Biochemist: The target is a DUF3144 domain-containing protein, or one domain of it: MEVTNEEPEQTTGLTQGDLAMAAYALAETFNSYLEQYEAEDYGELSKEQMESSMDSLRTAFSKFDAILKAMKPQEEE

The starting design is an antibody Fv, with heavy (HC) and light (LC) chains each numbered sequentially: VH: DVQLQESGPSLVKPSQTLSLTCSVTGDSITSRDWSWIRKFPGNRLEYMGYVEKNGKTFYNPSLKSRISITRDTSKNQYYLDLNSVTTEDTATYYCANRRLEYWGQGTLVTVSA VL: DIVLTQSPATLSVTPGNSVSLSCRASQSVRFFLHWYQQKSHESPRLLIKYIRKSESGIPSRFSGSGSGTDFTLSINSVETEDFGMYFCQQSFTSNPTFGGGTKLEIK

Co-folded model of the target and the binder:
Amino acid sequence: MEVTNEEPEQTTGLTQGDLAMAAYALAETFNSYLEQYEAEDYGELSKEQMESSMDSLRTAFSKFDAILKAMKPQEEE
Amino acid sequence: DVQLQESGPSLVKPSQTLSLTCSVTGDSITSRDWSWIRKFPGNRLEYMGYVEKNGKTFYNPSLKSRISITRDTSKNQYYLDLNSVTTEDTATYYCANRRLEYWGQGTLVTVSA
Amino acid sequence: DIVLTQSPATLSVTPGNSVSLSCRASQSVRFFLHWYQQKSHESPRLLIKYIRKSESGIPSRFSGSGSGTDFTLSINSVETEDFGMYFCQQSFTSNPTFGGGTKLEIK
Repeated sequence: MEVTNEEPEQTTGLTQGDLAMAAYALAETFNSYLEQYEAEDYGELSKEQMESSMDSLRTAFSKFDAILKAMKPQEEE
Repeated sequence: DVQLQESGPSLVKPSQTLSLTCSVTGDSITSRDWSWIRKFPGNRLEYMGYVEKNGKTFYNPSLKSRISITRDTSKNQYYLDLNSVTTEDTATYYCANRRLEYWGQGTLVTVSA
Repeated sequence: DIVLTQSPATLSVTPGNSVSLSCRASQSVRFFLHWYQQKSHESPRLLIKYIRKSESGIPSRFSGSGSGTDFTLSINSVETEDFGMYFCQQSFTSNPTFGGGTKLEIK
């Protein structure tokens, strides 16, 4: 993954806040799927399909998190 | 029940290609993602890579130029090829599913002149 | 790459006592941290996933805790069958990595 300190808004129109919200949504969706998976409640998915969806969500979450980490840290703590 | 078994040579010479087979029973290899892991002398584990059920692969960047993971769905097998080996590739090689829930027994491969 | 540092490298314990094994990540892996046990001449066995979720069939004396970069595997009242190697592993990034391991041995 290529990481840069450039502000995403200047290249894509996406703000740091937009990326943070997307990462949050991905993590929340992963946790929801994990709860279903642990309860063995796959709905209309097979166990393997649920696992694949969770892997995709984690991958996306990790990529967004890496972009956010590459941005300069907020100095509020 | 899903079971995995590694097979292949136990001795490979430097500069050759290390080739291993993982035979899977109890499930179709197209229903899951499958991986290769190795354990070096001194107990260090390395995640080498995986192949997804759709055939897409991921390789550890440290191995990317040398590693290939492939499948033969008719034999329910997947394979590891590691090119240009050196003595530093001596390890116990394991096949496993991507989530590392099911592991083979492991096979020791020694790379020696 | 995310480096996972396990400490101590070796932990000697008398059966019946409790121990804690440490895993520290070079950067946050969020909750994508897992623990494996490997006894001599056996393959690794998944014990704990996502920090604290026990795999099916794992004795309740094993538990996990932590967050982000600092994680602990706790074994309450170690039994003789527990001796062996313990590894942490992160699955957060596209390049999963393992810790260097802790050897749990009889004192």

How does it sit?

Structural biologist: Mostly the LC meets the target's helices. LC Phe31, Phe32, Tyr50 and Phe92 cover a patch including target Phe30, Leu34 and Phe61, while LC Arg30 pairs with target Asp65. HC Arg32 and Arg99 form salt bridges with target Glu51 and Asp55. All structures and binding effects here are computed, not measured, and may be mistaken.

Biochemist: What does LC tyrosine 50 to tryptophan do?

Structural biologist: It gives a predicted loss against the reference, our best design so far. The tyrosine, in CDR-L2, lies against target Phe30 and Leu34. With tryptophan there is no reliable placement, perhaps because the larger ring doesn't fit.

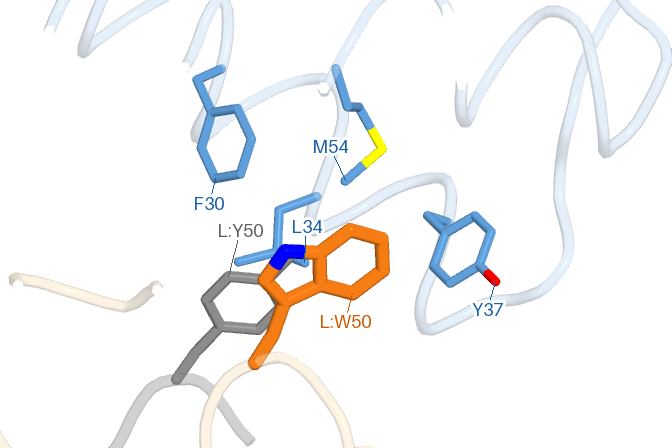
LC tyrosine 50 to tryptophan near target Phe30 and Leu34, with the old side chain gray, the new orange and target residues blue. Here and below, any dashes link polar atoms that lie close in one sampled model; some don't hold up in repeat predictions, and the text doesn't count them.

Biochemist: And LC arginine 30 to tyrosine, with LC arginine 52 to lysine?

Structural biologist: A predicted gain, so this becomes the reference. In CDR-L1, Arg30 touches target Phe61 and forms a salt bridge with Asp65; tyrosine rests against both and hydrogen-bonds to Asp65. Position 52 makes no consistent contact either way. Tyrosine is the likelier cause, though this step cannot separate them.

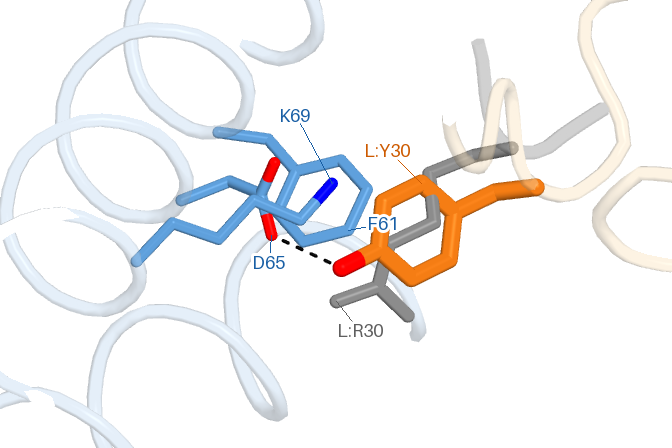
LC arginine 30 to tyrosine, with target Phe61, Asp65 and Lys69.

Biochemist: LC tyrosine 30 to proline?

Structural biologist: The predicted loss is large, and the binding arrangement becomes uncertain. Proline offers neither an aromatic face for target Phe61 nor a donor for Asp65, and it may distort the loop.

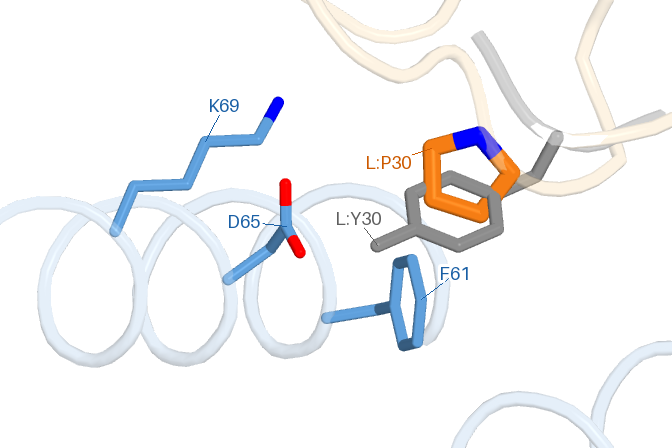
LC tyrosine 30 to proline, beside target Phe61 and Asp65.

Biochemist: What about LC serine 94 to threonine, in CDR-L3?

Structural biologist: Predicted binding is essentially unchanged, and the reference stays. Serine grazes target Arg58, whereas threonine grazes Thr59, so the extra methyl seems to find little to do. Elsewhere, HC Arg99 loses its salt bridge with target Asp55.

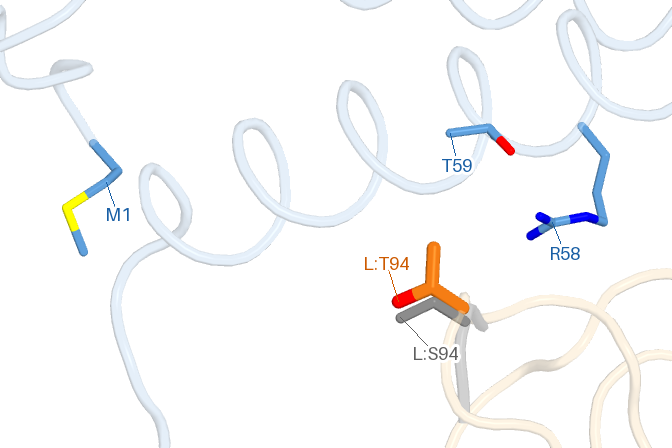
LC serine 94 to threonine, with target Arg58 and Thr59.

Biochemist: In CDR-H3, HC arginine 98 to glutamate plus HC arginine 99 to tyrosine?

Structural biologist: Together they bring a large predicted loss. In the reference both arginines pair with target Asp55, and Arg99 also hydrogen-bonds to the Glu51 backbone. The variant cannot be placed with confidence. Replacing positive charge with negative beside these acids probably outweighs relieving the repulsion between HC Arg98 and target Arg58, but neither substitution is tested alone.

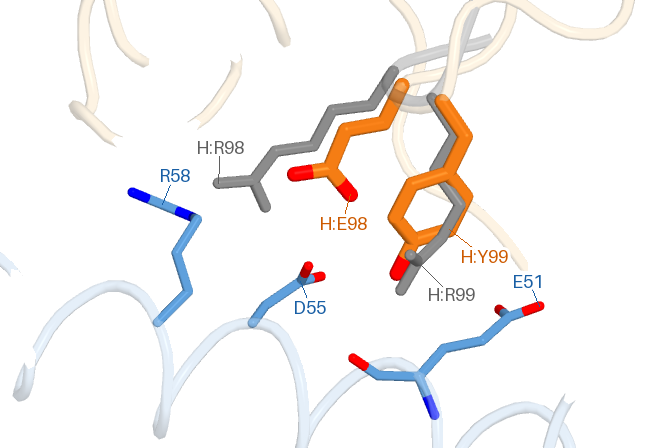
HC arginine 98 to glutamate and arginine 99 to tyrosine, laid onto the earlier pose near target Glu51, Asp55 and Arg58.

Biochemist: LC phenylalanine 32 to threonine?

Structural biologist: That is a predicted loss. The ring reaches target Phe30, Arg58 and Phe61, while threonine keeps only Arg58. Contacts shift elsewhere too, but leaving those aromatics uncovered is the plausible cost.

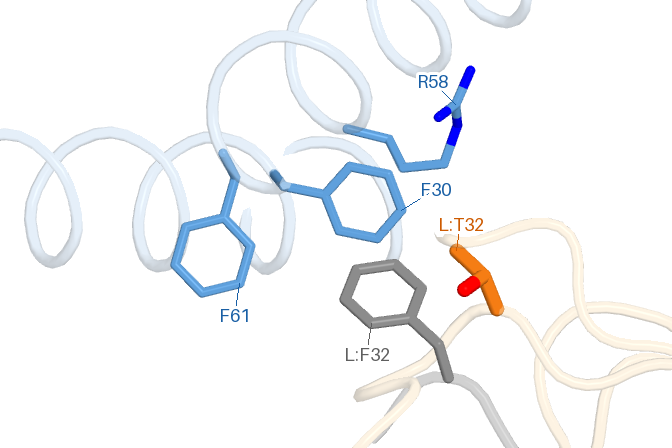
LC phenylalanine 32 to threonine, facing target Phe30, Arg58 and Phe61.

Biochemist: LC tyrosine 30 to leucine, alongside LC threonine 93 to asparagine?

Structural biologist: A large loss is predicted, with no dependable pose. Leucine is hydrophobic but cannot supply tyrosine's hydrogen bond to target Asp65. Thr93 only brushes target Arg58 and Ser62, so position 30 is my suspect, without proof.

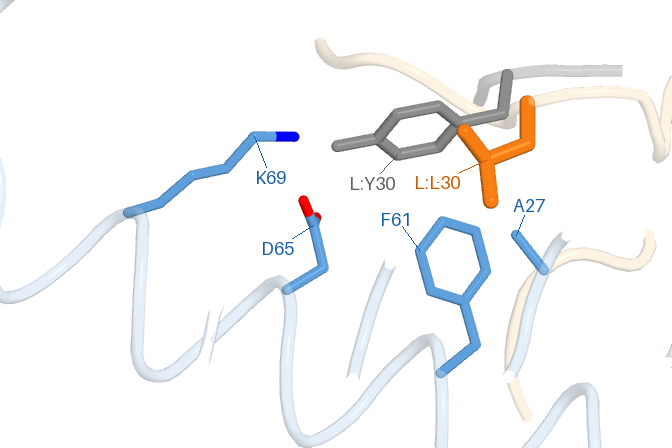
LC tyrosine 30 to leucine, laid onto the earlier pose near target Phe61 and Asp65.

Biochemist: LC phenylalanine 32 to valine, with LC threonine 93 to aspartate?

Structural biologist: The pair yields a predicted loss. Valine, like threonine at 32, retains target Arg58 but misses Phe30 and Phe61, and LC Phe31 also slips off target Phe30. Position 93 remains peripheral. Its share is unknown, but a small hydrophobic group seems a poor replacement for the ring.

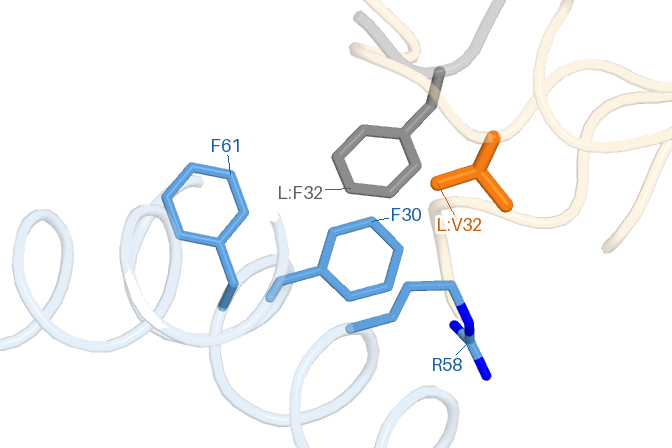
LC phenylalanine 32 to valine, with target Phe30, Arg58 and Phe61.

Biochemist: LC tyrosine 30 to serine?

Structural biologist: This produces a large predicted loss and leaves the pose unresolved. Serine keeps a hydroxyl, but presumably lacks the reach to bond with target Asp65 or cover Phe61.

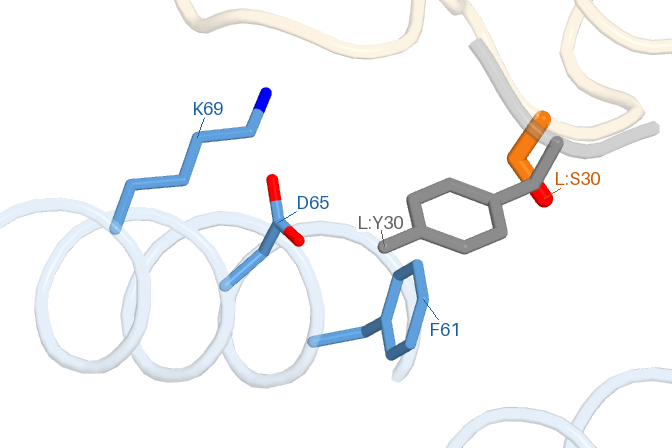
LC tyrosine 30 to serine, near target Phe61 and Asp65.

Biochemist: LC serine 28 to histidine?

Structural biologist: It comes out as a predicted loss. Either residue just skims target Lys69 from CDR-L1, so the contacts don't explain it.

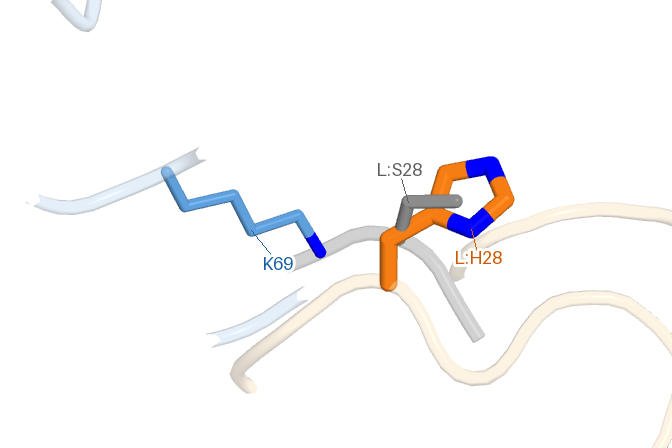
LC serine 28 to histidine, beside target Lys69.

Biochemist: LC serine 94 to aspartate?

Structural biologist: That step earns a predicted gain and becomes the reference. A faint contact with target Arg58 gives way to an equally faint one with Thr59. A negative charge near Arg58 could help, although no salt bridge appears at this step.

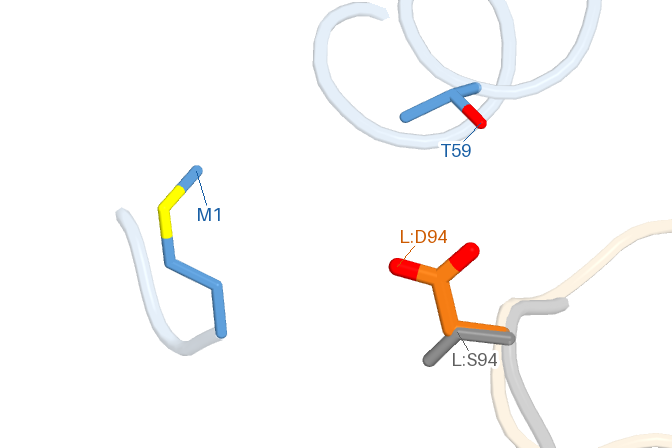
LC serine 94 to aspartate, with target Met1 and Thr59.

Biochemist: LC phenylalanine 32 to tryptophan?

Structural biologist: The prediction is about level, so phenylalanine stays. Both rings meet target Phe30, Arg58 and Phe61. Hydrogen bonds from HC Lys53 to target Ser52 and from LC Ser91 to target Arg58 disappear. The site apparently tolerates extra bulk without rewarding it.

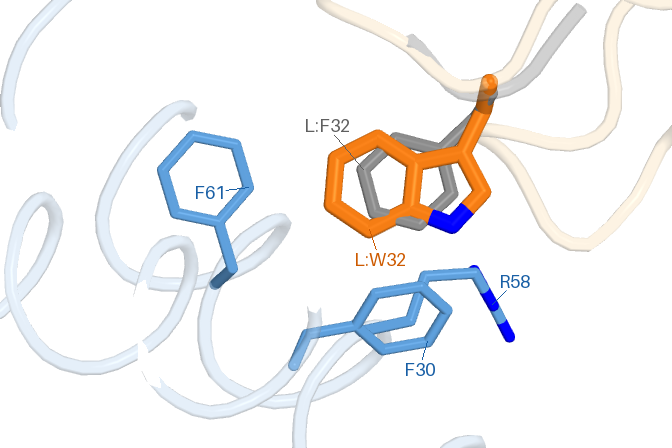
LC phenylalanine 32 to tryptophan, against target Phe30, Arg58 and Phe61.

Biochemist: LC tyrosine 50 to asparagine?

Structural biologist: Here the predicted loss is large, and no trustworthy pose emerges. A short polar amide likely covers target Phe30 and Leu34 poorly. Since tryptophan also loses, this site seems particular about size and shape.

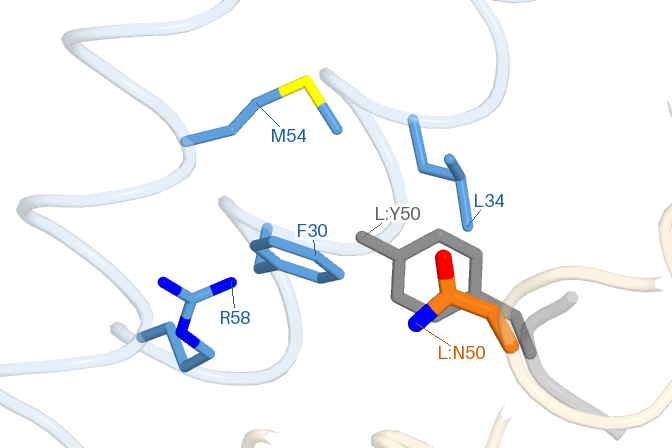
LC tyrosine 50 to asparagine, near target Phe30 and Leu34.

Biochemist: LC phenylalanine 31 to tryptophan?

Structural biologist: A large predicted gain makes this the reference. Phenylalanine touches target Phe30 and Asn31; tryptophan extends to Ala27 and Leu34 and hydrogen-bonds to Asn31. The broad indole, with its NH donor, seems suited to this hydrophobic surface with a polar spot. Elsewhere, LC Lys49 engages target Tyr37 and HC Arg99 pairs with target Glu51, while LC Phe32 leaves target Phe61.

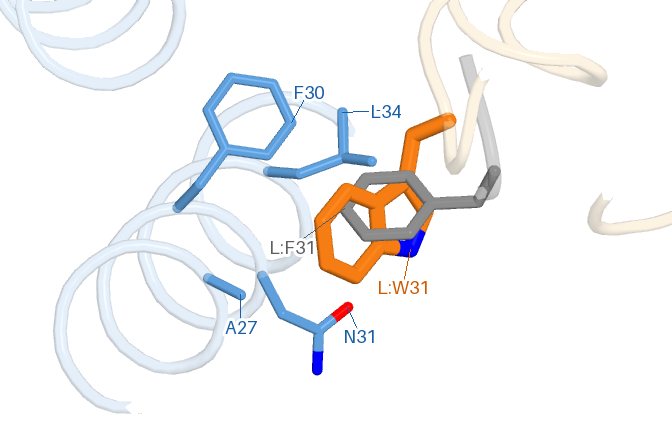
LC phenylalanine 31 to tryptophan, with target Ala27, Phe30, Asn31 and Leu34.

Biochemist: LC serine 28 to glycine, with LC tryptophan 31 to phenylalanine?

Structural biologist: They lead to a large predicted loss. Position 31 gives up target Ala27, Leu34 and the Asn31 hydrogen bond, while position 28 stays at the fringe of target Lys69. The previous step suggests the reversal at 31 explains much of this, though glycine may contribute.

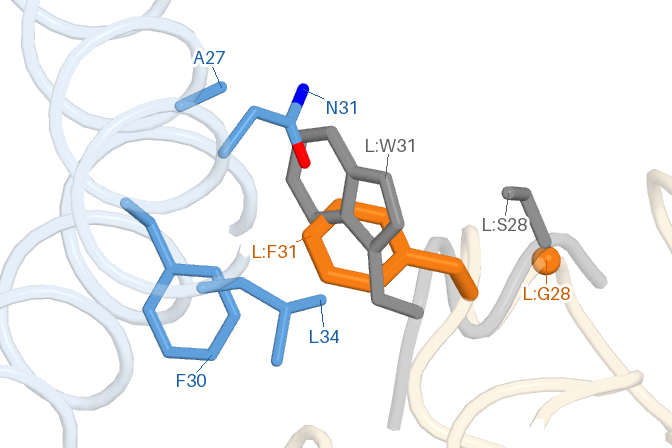
LC tryptophan 31 to phenylalanine and serine 28 to glycine, with target Ala27, Phe30, Asn31 and Leu34.

Biochemist: LC tryptophan 31 to tyrosine?

Structural biologist: The result is a large predicted loss. Tyrosine keeps target Phe30, Leu34 and a hydrogen bond to Asn31, but misses Ala27. So a hydrogen bond alone seems insufficient, and the indole's breadth probably matters.

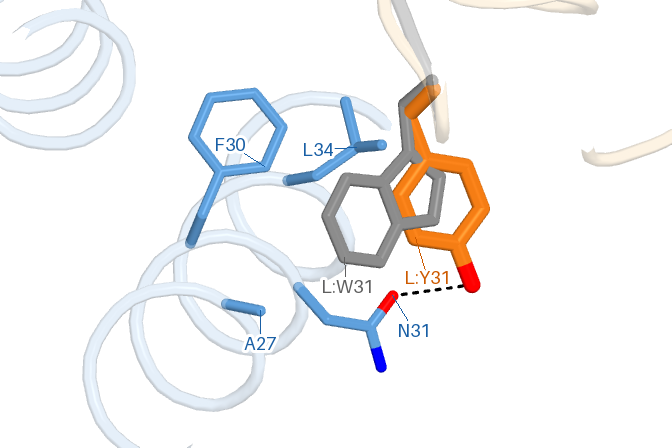
LC tryptophan 31 to tyrosine, facing target Ala27, Phe30, Asn31 and Leu34.

Biochemist: Which design is best overall?

Structural biologist: The one carrying LC Tyr30, Trp31, Lys52 and Asp94. It shows a large predicted gain over the start, with a confidently modelled interface in which LC Asp94 does form a salt bridge with target Arg58.

Its sequence is: VH: DVQLQESGPSLVKPSQTLSLTCSVTGDSITSRDWSWIRKFPGNRLEYMGYVEKNGKTFYNPSLKSRISITRDTSKNQYYLDLNSVTTEDTATYYCANRRLEYWGQGTLVTVSA VL: DIVLTQSPATLSVTPGNSVSLSCRASQSVYWFLHWYQQKSHESPRLLIKYIKKSESGIPSRFSGSGSGTDFTLSINSVETEDFGMYFCQQSFTDNPTFGGGTKLEIK

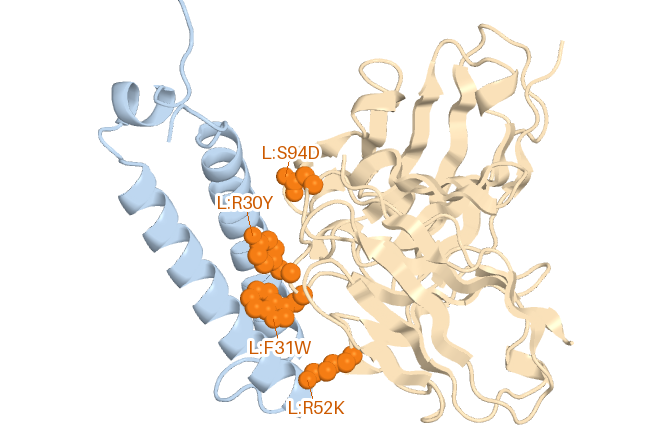
The final complex, target pale blue and binder pale orange, with side chains that differ from the start as orange spheres.

Biochemist: So what does this target want?

Structural biologist: The predictions favor LC aromatics over the patch around target Phe30, Leu34 and Phe61. That means tryptophan at 31, reaching target Ala27 and bonding to Asn31; tyrosine at 30 for target Phe61 and Asp65; phenylalanine or tryptophan at 32; and tyrosine at 50. LC Phe92 also covers target Phe61, though it is never varied.

Around that patch they favor complementary charge: aspartate at LC 94 near target Arg58, and arginines at HC 98 and 99 toward target Glu51 and Asp55. They argue against small or nonaromatic replacements at LC 30, 32 and 50, tryptophan at LC 50, smaller rings at LC 31, histidine at LC 28, and exchanging both CDR-H3 arginines for glutamate and tyrosine.